Design review: a minibinder against a Clostridium ArsC family transcriptional regulator

The site on this Clostridium ArsC family transcriptional regulator posed a problem of mixed chemistry. Leucine, phenylalanine and methionine lay among charged side chains and exposed backbone, so a binder had to cover nonpolar surface while accommodating groups that normally face water. All structures and binding effects described here were predicted by computation, and none was measured.

Target sequence: MNIQIFGMKKCFDTKKAERYFKERNIKYQFIDLGIRGLSKGELQKIKLSFMINEIININSQTYKKLNLDKIKSNDIKEELLLKNSQLYKTPIVRNGNKSTIGFEKNIWDMWIKEEK

Starting binder, 93 residues: SEEEFRRFYEEVLKNAKRLYRLARRSRDPKVRRAARKFYRFMRRNGAEILRRDRAKLEEAVKIIAKLRSLPLSPREFRLHAAIYQALARQLEA

Predicted complex (target, then binder):
């Protein structure tokens, strides 16, 4: 397993995700979205499983400030995601090409079971 | 263009058939059922999808997205991801 957790230190579900893997002695890399956003390559891996609108946190202040509810172009939304780390739902958890958004214990249990 | 959209549908249907045939070897009955459901949906709703019925495209995405939570083999995952990305591009266009 190759686990990366993208999240915010003050996000409760991010903390729960870190606890989930720590309690199971699974090594993970934490990426603090307060410091940097996803690279284009990282975002393309998430897009194997999720559309842009599923990645965007519509409840964020940045979403409101940028008036993203009025933006129809997904290319523009993707550009804004790459420039604005505060727009992502958190946590985003990667296991190679597989991804989850939010706290997804049942999926992570499955990954452990299938990869031992 | 209409020709490009028909090629999109044919590509997705081909990959859905390949996923269904590959998934028959899966030990997990949920994988077998979900792959079959998606292939049957795409085959049965081809006319609506070719007319760019957005509701049918959205339903197709919902069905294939359920495979995300199942224990897919690496080859099954690659087919699922290709299908998902093709459908997502049409909905996001």
């Amino acid at each position: 397993m190759n686990i990366q957790i993208f999240g915010m230190k003050k996000c409760f579900d991010t903390k729960k995700a870190e606890r989930y893997f720590k309690e199971r002695n699974i090594k993970y890399q934490f990426i603090d979205l307060g410091i940097r956003g996803l690279s284009k390559g990282e975002l393309q891996k998430i897009k194997l499983s999720f559309m842009i609108n599923e990645i965007i946190n519509i409840n964020s202040q940045t979403y409101k400030k940028l008036n993203l509810d009025k933006i129809k172009s997904n290319d523009i939304k993707e550009e804004l995601l790459l420039k604005n780390s505060q727009l992502y739902k958190t946590p985003i958890v990667r296991n190679g090409n597989k991804s989850t958004i939010g706290f997804e214990k049942n999926i992570w249990d499955m990954w452990i079971k299938e990869e031992k | 263009s209409e020709e490009e959209f028909r090629r999109f549908y044919e590509e997705v249907l081909k990959n859905a058939k390949r996923l269904y045939r590959l998934a028959r070897r899966s030990r997990d009955p949920k994988v077998r059922r979900a792959a079959r459901k998606f292939y049957r949906f795409m085959r049965r709703n081809g006319a609506e999808i070719l007319r760019r019925d957005r509701a049918k495209l959205e339903e197709a995405v919902k069905i294939i997205a359920k495979l995300r939570s199942l224990p897919l083999s690496p080859r099954e995952f690659r087919l699922h991801a290709a299908i998902y990305q093709a459908l997502a591009r049409q909905l996001e266009a």

Below, target residues are always labelled as such, and all others belong to the binder. In the starting model, R68 on helix 3 and A81, Y84, Q85 and A88 on helix 4 gathered around the target's L48–M51 stretch. S69 and P71, in the connecting loop, met target I107, M110 and E114. Near opposite ends of helix 4, F77 touched target N97 and K98, and E92 reached target N74. Each variant was built on the current lead, the best design up to that point, and compared with it.

1. With V61A, predicted binding suffered badly. V61, on helix 3, had only grazed target M51, yet with alanine the binder could not be placed reliably. So faint a contact did not explain the loss, although valine may have supported the binder's own packing. The starting design remained the current lead.

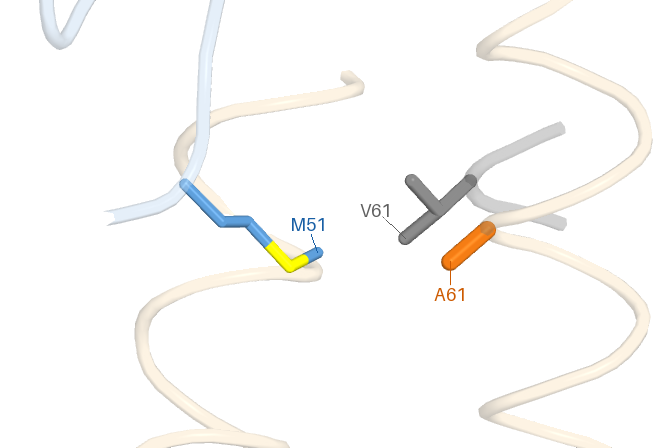
V61A beside target M51, with the old side chain in gray, the new one in orange and the target in blue. In every panel, a dashed line is a polar contact in that particular model; the discussion ignores those that don't recur across predictions.

2. The S69N+Y84M+Q90L substitutions greatly enhanced predicted affinity, and all three were carried forward. In the loop, N69 kept the contact with target I107 and added a hydrogen bond to the backbone of target S99. Y84 had covered target S49, F50 and M51 and hydrogen-bonded to target E54 and the target M51 backbone, whereas M84 simply rested against target M51. Position 90 made no lasting contact before or after. Elsewhere, V61 settled against target M51, F77 exchanged target K98 for L48, and Q85 traded target L48 for a hydrogen bond to the target K47 backbone. Flexible methionine may have allowed a better fit, but no single substitution could be credited.

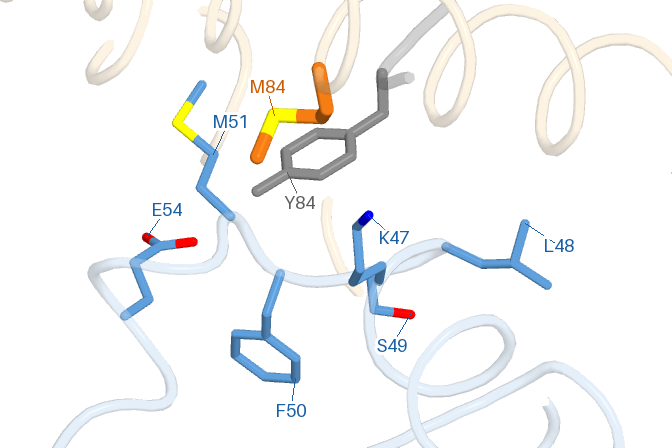
Y84M with target K47 through M51 and E54.

3. When it came to M84R, modelled binding got much worse. Arginine kept the contact with target M51, spread onto target S49 and F50, and hydrogen-bonded to the backbone of target K47, L48 and F50, while L91 lost target M51. The added bonds probably failed to repay the cost of removing water from a charged group beside nonpolar side chains.

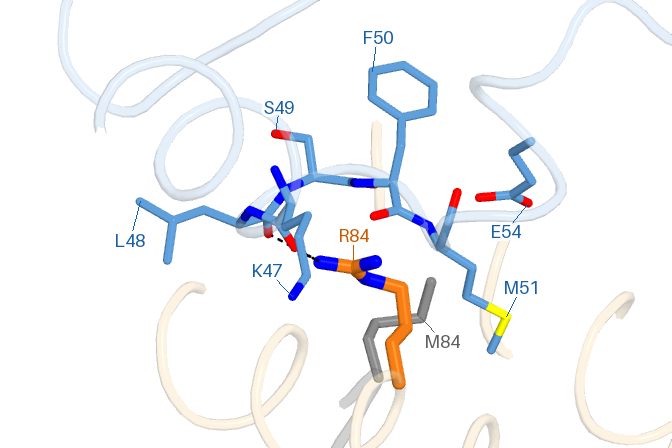
M84R with target K47 through M51 and E54.

4. Carrying Q85Y, the modelled complex appeared far less stable than the current lead. Glutamine on helix 4 had hydrogen-bonded to the backbone of target K47, but tyrosine found no steady partner. Although M84 gained target F50, A88 lost its backbone bond to target N74 and E92 left target S73, suggesting that the ring disturbed the seating of the helix end.

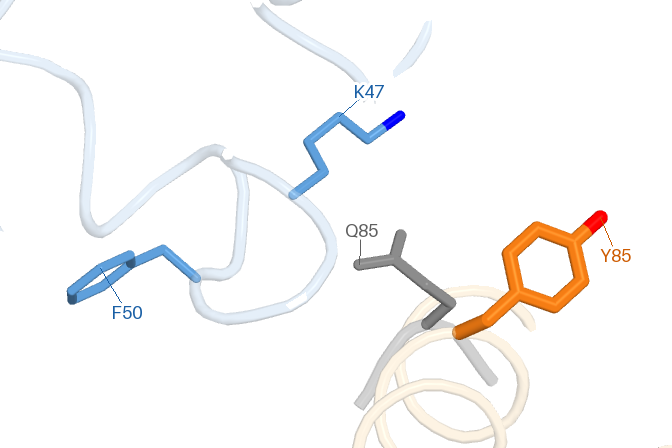
Q85Y near target K47 and F50.

5. With V61L+H80Y+M84Q, computed binding suffered heavily. L61 still touched target M51, and Y80 bonded to the backbone of target S49, where histidine had only brushed target L48. Q84 gave up target M51 for hydrogen bonds to the backbone of target K47 and L48, while Q85 and A88 lost their bonds. Reduced nonpolar cover of target M51 was a plausible cause, though the substitutions were not separated.

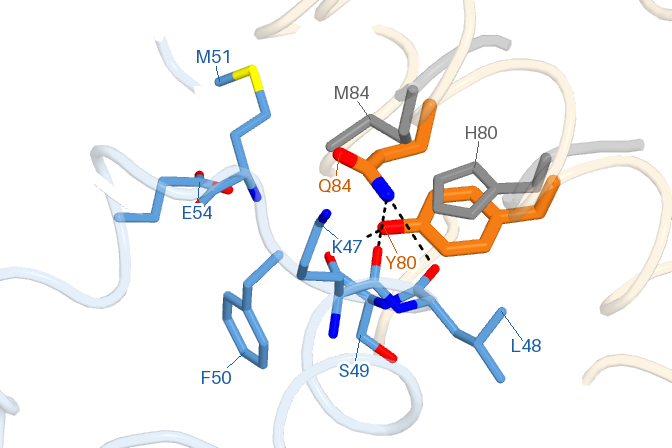
M84Q and H80Y with target K47 through M51 and E54.

6. The N69D substitution sharply reduced predicted affinity. Asparagine had touched target I107 and bonded to the target S99 backbone, while aspartate yielded no dependable model of the complex. The two are similar in size, so the negative charge or the loss of a hydrogen-bond donor in this loop was the likely difficulty.

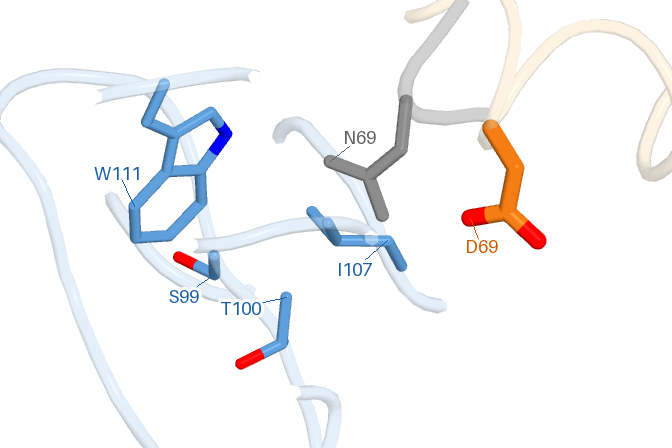
N69D laid onto the earlier design's pose, near target S99, T100, I107 and W111.

7. As for H80R, predicted binding got better, and this variant became the current lead. In place of histidine's glancing contact with target L48, arginine reached from helix 4 to hydrogen-bond with the backbone of target S49. M84 extended onto target S49 and F50, although A88 and L91 lost target M51. A long, flexible donor seemed well suited to reaching this backbone.

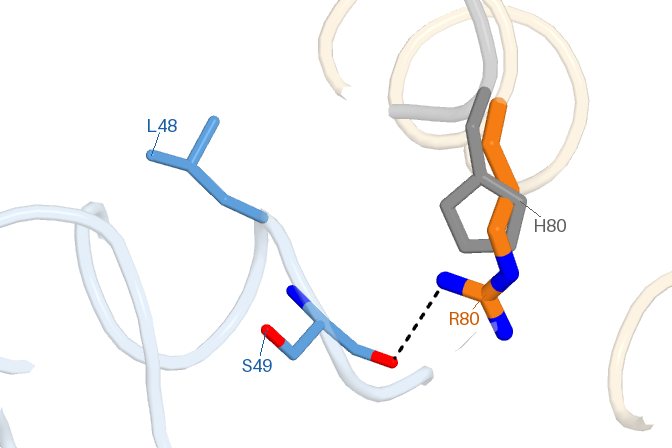
H80R beside target L48 and S49.

8. Carrying Q85W, the predicted complex appeared less stable than the current lead. By then Q85 only skimmed target K47, whereas tryptophan lay against it and bonded to its backbone. These gains did not explain the decline, but together with Q85Y the result suggested that aromatic bulk fitted poorly here.

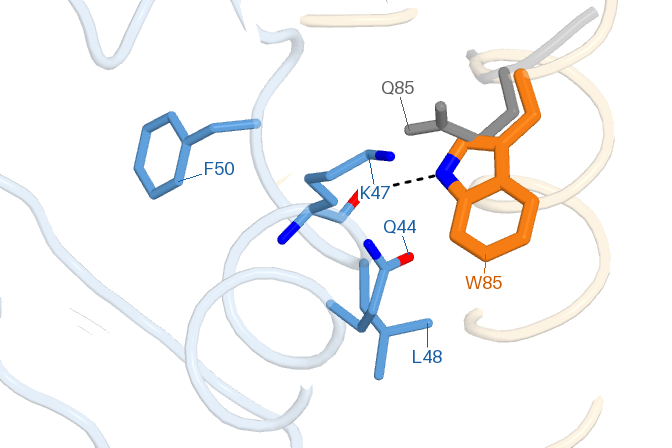
Q85W with target Q44, K47, L48 and F50.

9. With V61W+M84L+E92T, expected binding suffered greatly. W61 kept target M51 and added target E54, and L84 covered the same residues as methionine had. T92 touched target N74 but lacked glutamate's bond to that backbone and its contact with target S73, and A88 also lost its bond to target N74. A loosened helix end or crowding at position 61 could have been responsible.

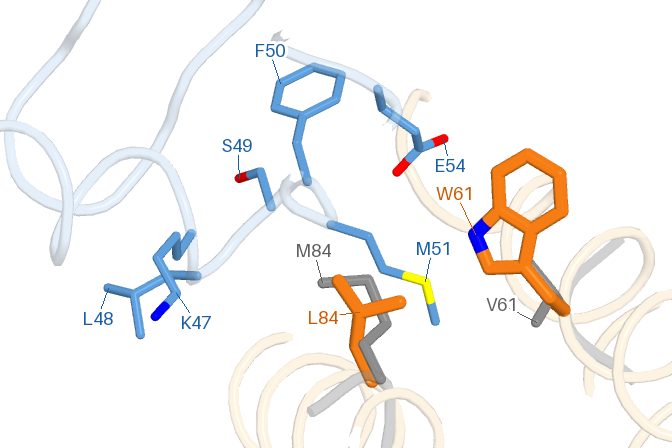
M84L and V61W with target K47 through M51 and E54.

10. The V61L+N69G+F77K substitutions reduced computed affinity by a wide margin. The original residues had met target M51, target I107, and target L48 and N97, respectively, but the variant's placement was uncertain. Glycine may have slackened the loop, or lysine may have replaced the nonpolar ring poorly.

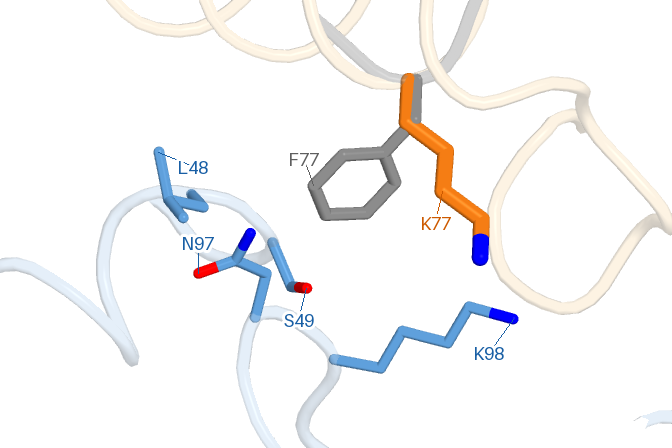
F77K laid onto the earlier design's pose, near target L48, S49, N97 and K98.

11. When it came to R80L, predicted binding got far worse. Leucine's side chain could not supply arginine's hydrogen bond to the target S49 backbone, and no convincing bound arrangement emerged. Despite the nearby target L48, this position seemed to need a polar group.

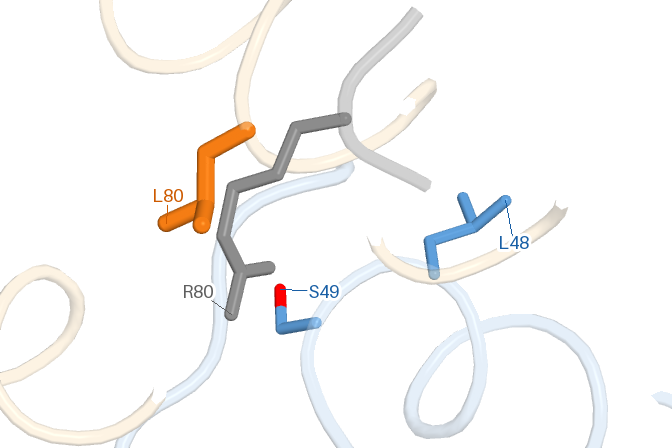
R80L beside target L48 and S49.

12. Carrying L87W, the modelled complex appeared much less stable than the current lead. Both residues reached target M51 from helix 4, but with tryptophan V61 lost that methionine and R80 lost its bond to target S49. The large ring probably displaced neighbouring parts of the interface.

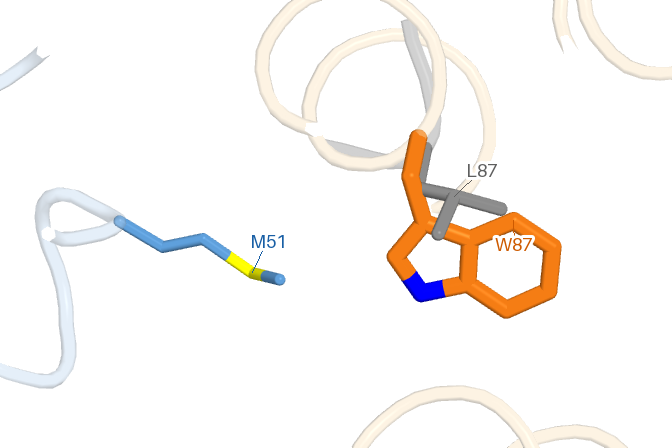
L87W beside target M51.

13. With F77W+Q85K+L90M, predicted binding suffered severely. F77 had rested on target L48 and N97, Q85 had scarcely met target K47, and L90 had no regular partner. The new contacts could not be assigned with confidence. Excess bulk at position 77 and repulsion between K85 and target K47 were both possible causes.

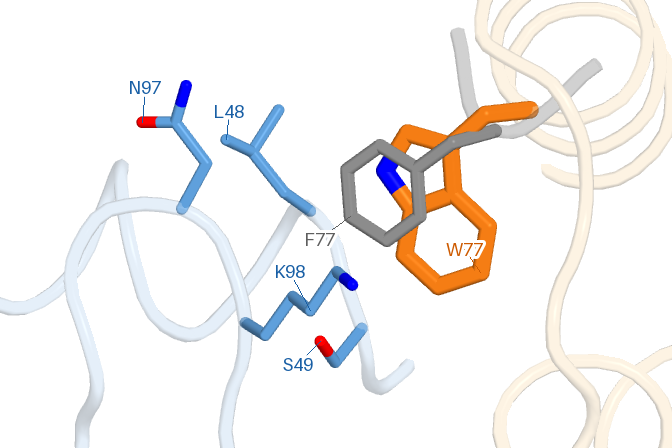
F77W with target L48, S49, N97 and K98.

14. The E92Q substitution reduced modelled affinity. At the end of helix 4, glutamine preserved the hydrogen bond to the target N74 backbone, but its packing moved from target S73 to N74. That shift or the missing charge may have mattered, although E92 had shown no salt bridge.

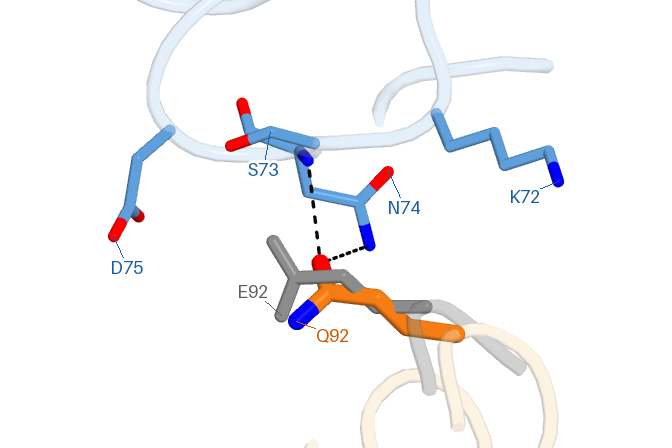
E92Q with target K72, S73, N74 and D75.

15. As for R68H+F77D+A88M, computed binding got much worse. R68 had lain across target S49 and F50 and formed a salt bridge with target E54, while A88 had bonded through its backbone to target N74. The variant gave no trustworthy pose. Histidine's shorter reach, a carboxylate beside target L48 and added bulk at position 88 could each have contributed.

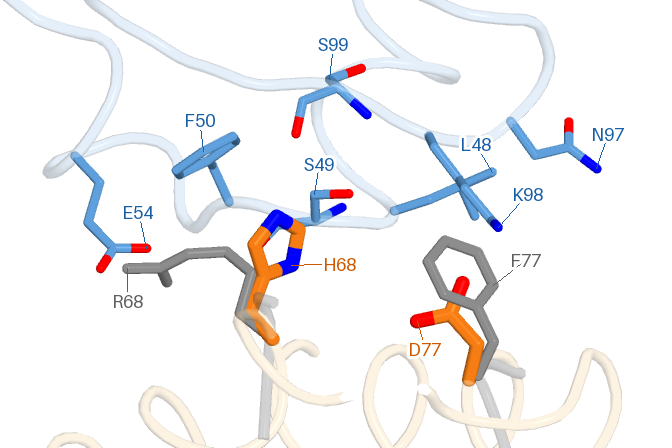
R68H and F77D laid onto the earlier design's pose, near target L48, S49, F50, E54 and N97.

16. Carrying R80T, the predicted complex appeared far less stable than the current lead. No reliable placement was found. Threonine can donate a hydrogen bond but was probably too short to reach the target S49 backbone as arginine had, implying that length mattered along with polarity.

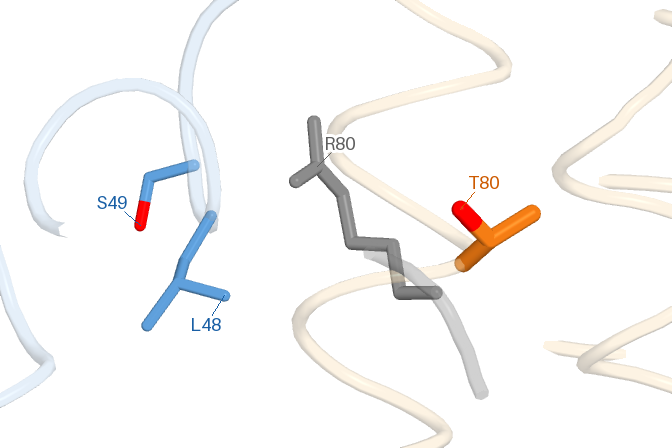
R80T beside target L48 and S49.

17. With A88P, modelled binding suffered badly. Proline kept the backbone bond to target N74 and added contact with target M51, and E92 gained a bond to target N74. However, R80 and M84 both lost their hold on target S49. Proline lacks the amide hydrogen that a regular helix needs, so it may have distorted helix 4.

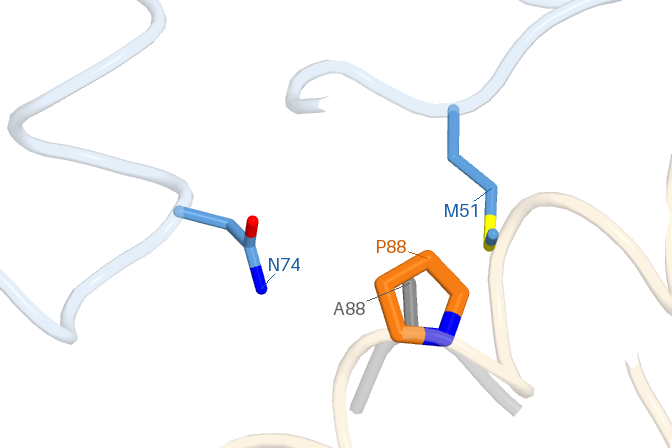
A88P with target M51 and N74.

18. The R68K+F77Y+A81I substitutions greatly reduced predicted affinity. R68 had paired with target E54, and F77 and A81 had shared target L48, but the variant's interface could not be resolved. Lysine retained the charge with less reach, and the two larger side chains may have crowded target L48. Their separate effects remained unknown.

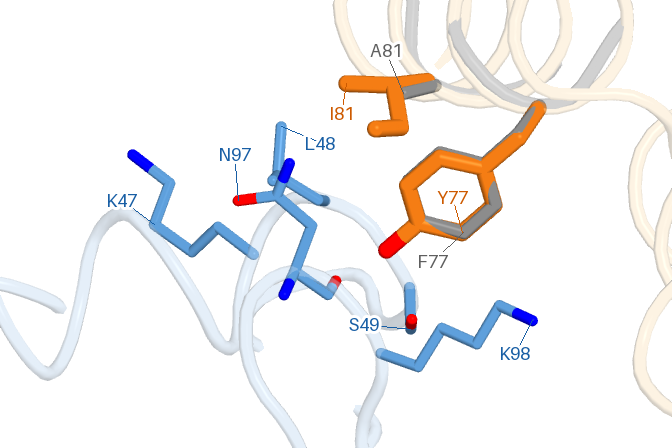
F77Y and A81I laid onto the earlier design's pose, near target K47, L48, S49, N97 and K98.

The best design overall was variant 7, carrying S69N+H80R+Y84M+Q90L. It was predicted to bind far better than the starting design, and its interface was modelled with confidence.

Final binder: SEEEFRRFYEEVLKNAKRLYRLARRSRDPKVRRAARKFYRFMRRNGAEILRRDRAKLEEAVKIIAKLRNLPLSPREFRLRAAIMQALARLLEA

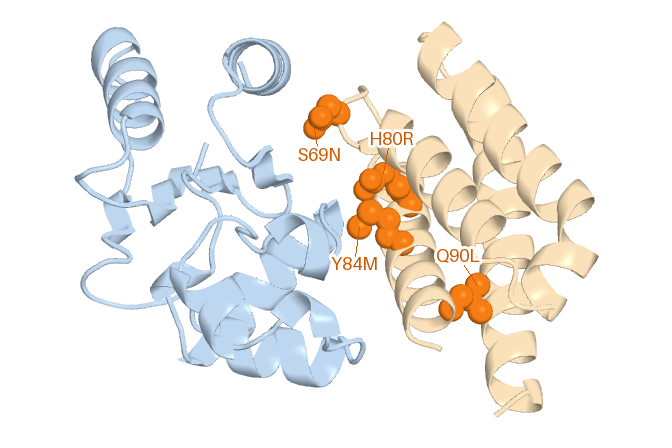
The whole final complex, with the target in pale blue, the binder in pale orange and side chains that differ from the start as orange spheres.

The predictions favored a binder that covered the target's L48–M51 stretch with moderately sized nonpolar side chains: V61, M84 and L87 around target M51, and F77 with the small A81 at target L48. They also favored a long hydrogen-bond donor at position 80 for the target S49 backbone, where arginine gave the only gain traced to a single substitution. Around this core, they preferred asparagine to aspartate at position 69, glutamate to glutamine at 92, and alanine to proline at 88. R68 supplied packing and a salt bridge to target E54, although positions 68, 77 and 81 were changed only in combinations.

The predictions disfavored shrinking V61, placing arginine at 84, using a short or nonpolar residue at 80, and adding large aromatics at 85 or 87. Extra hydrogen bonds or contacts were a poor guide by themselves, since several variants gained them locally, lost others elsewhere and were predicted to bind less well.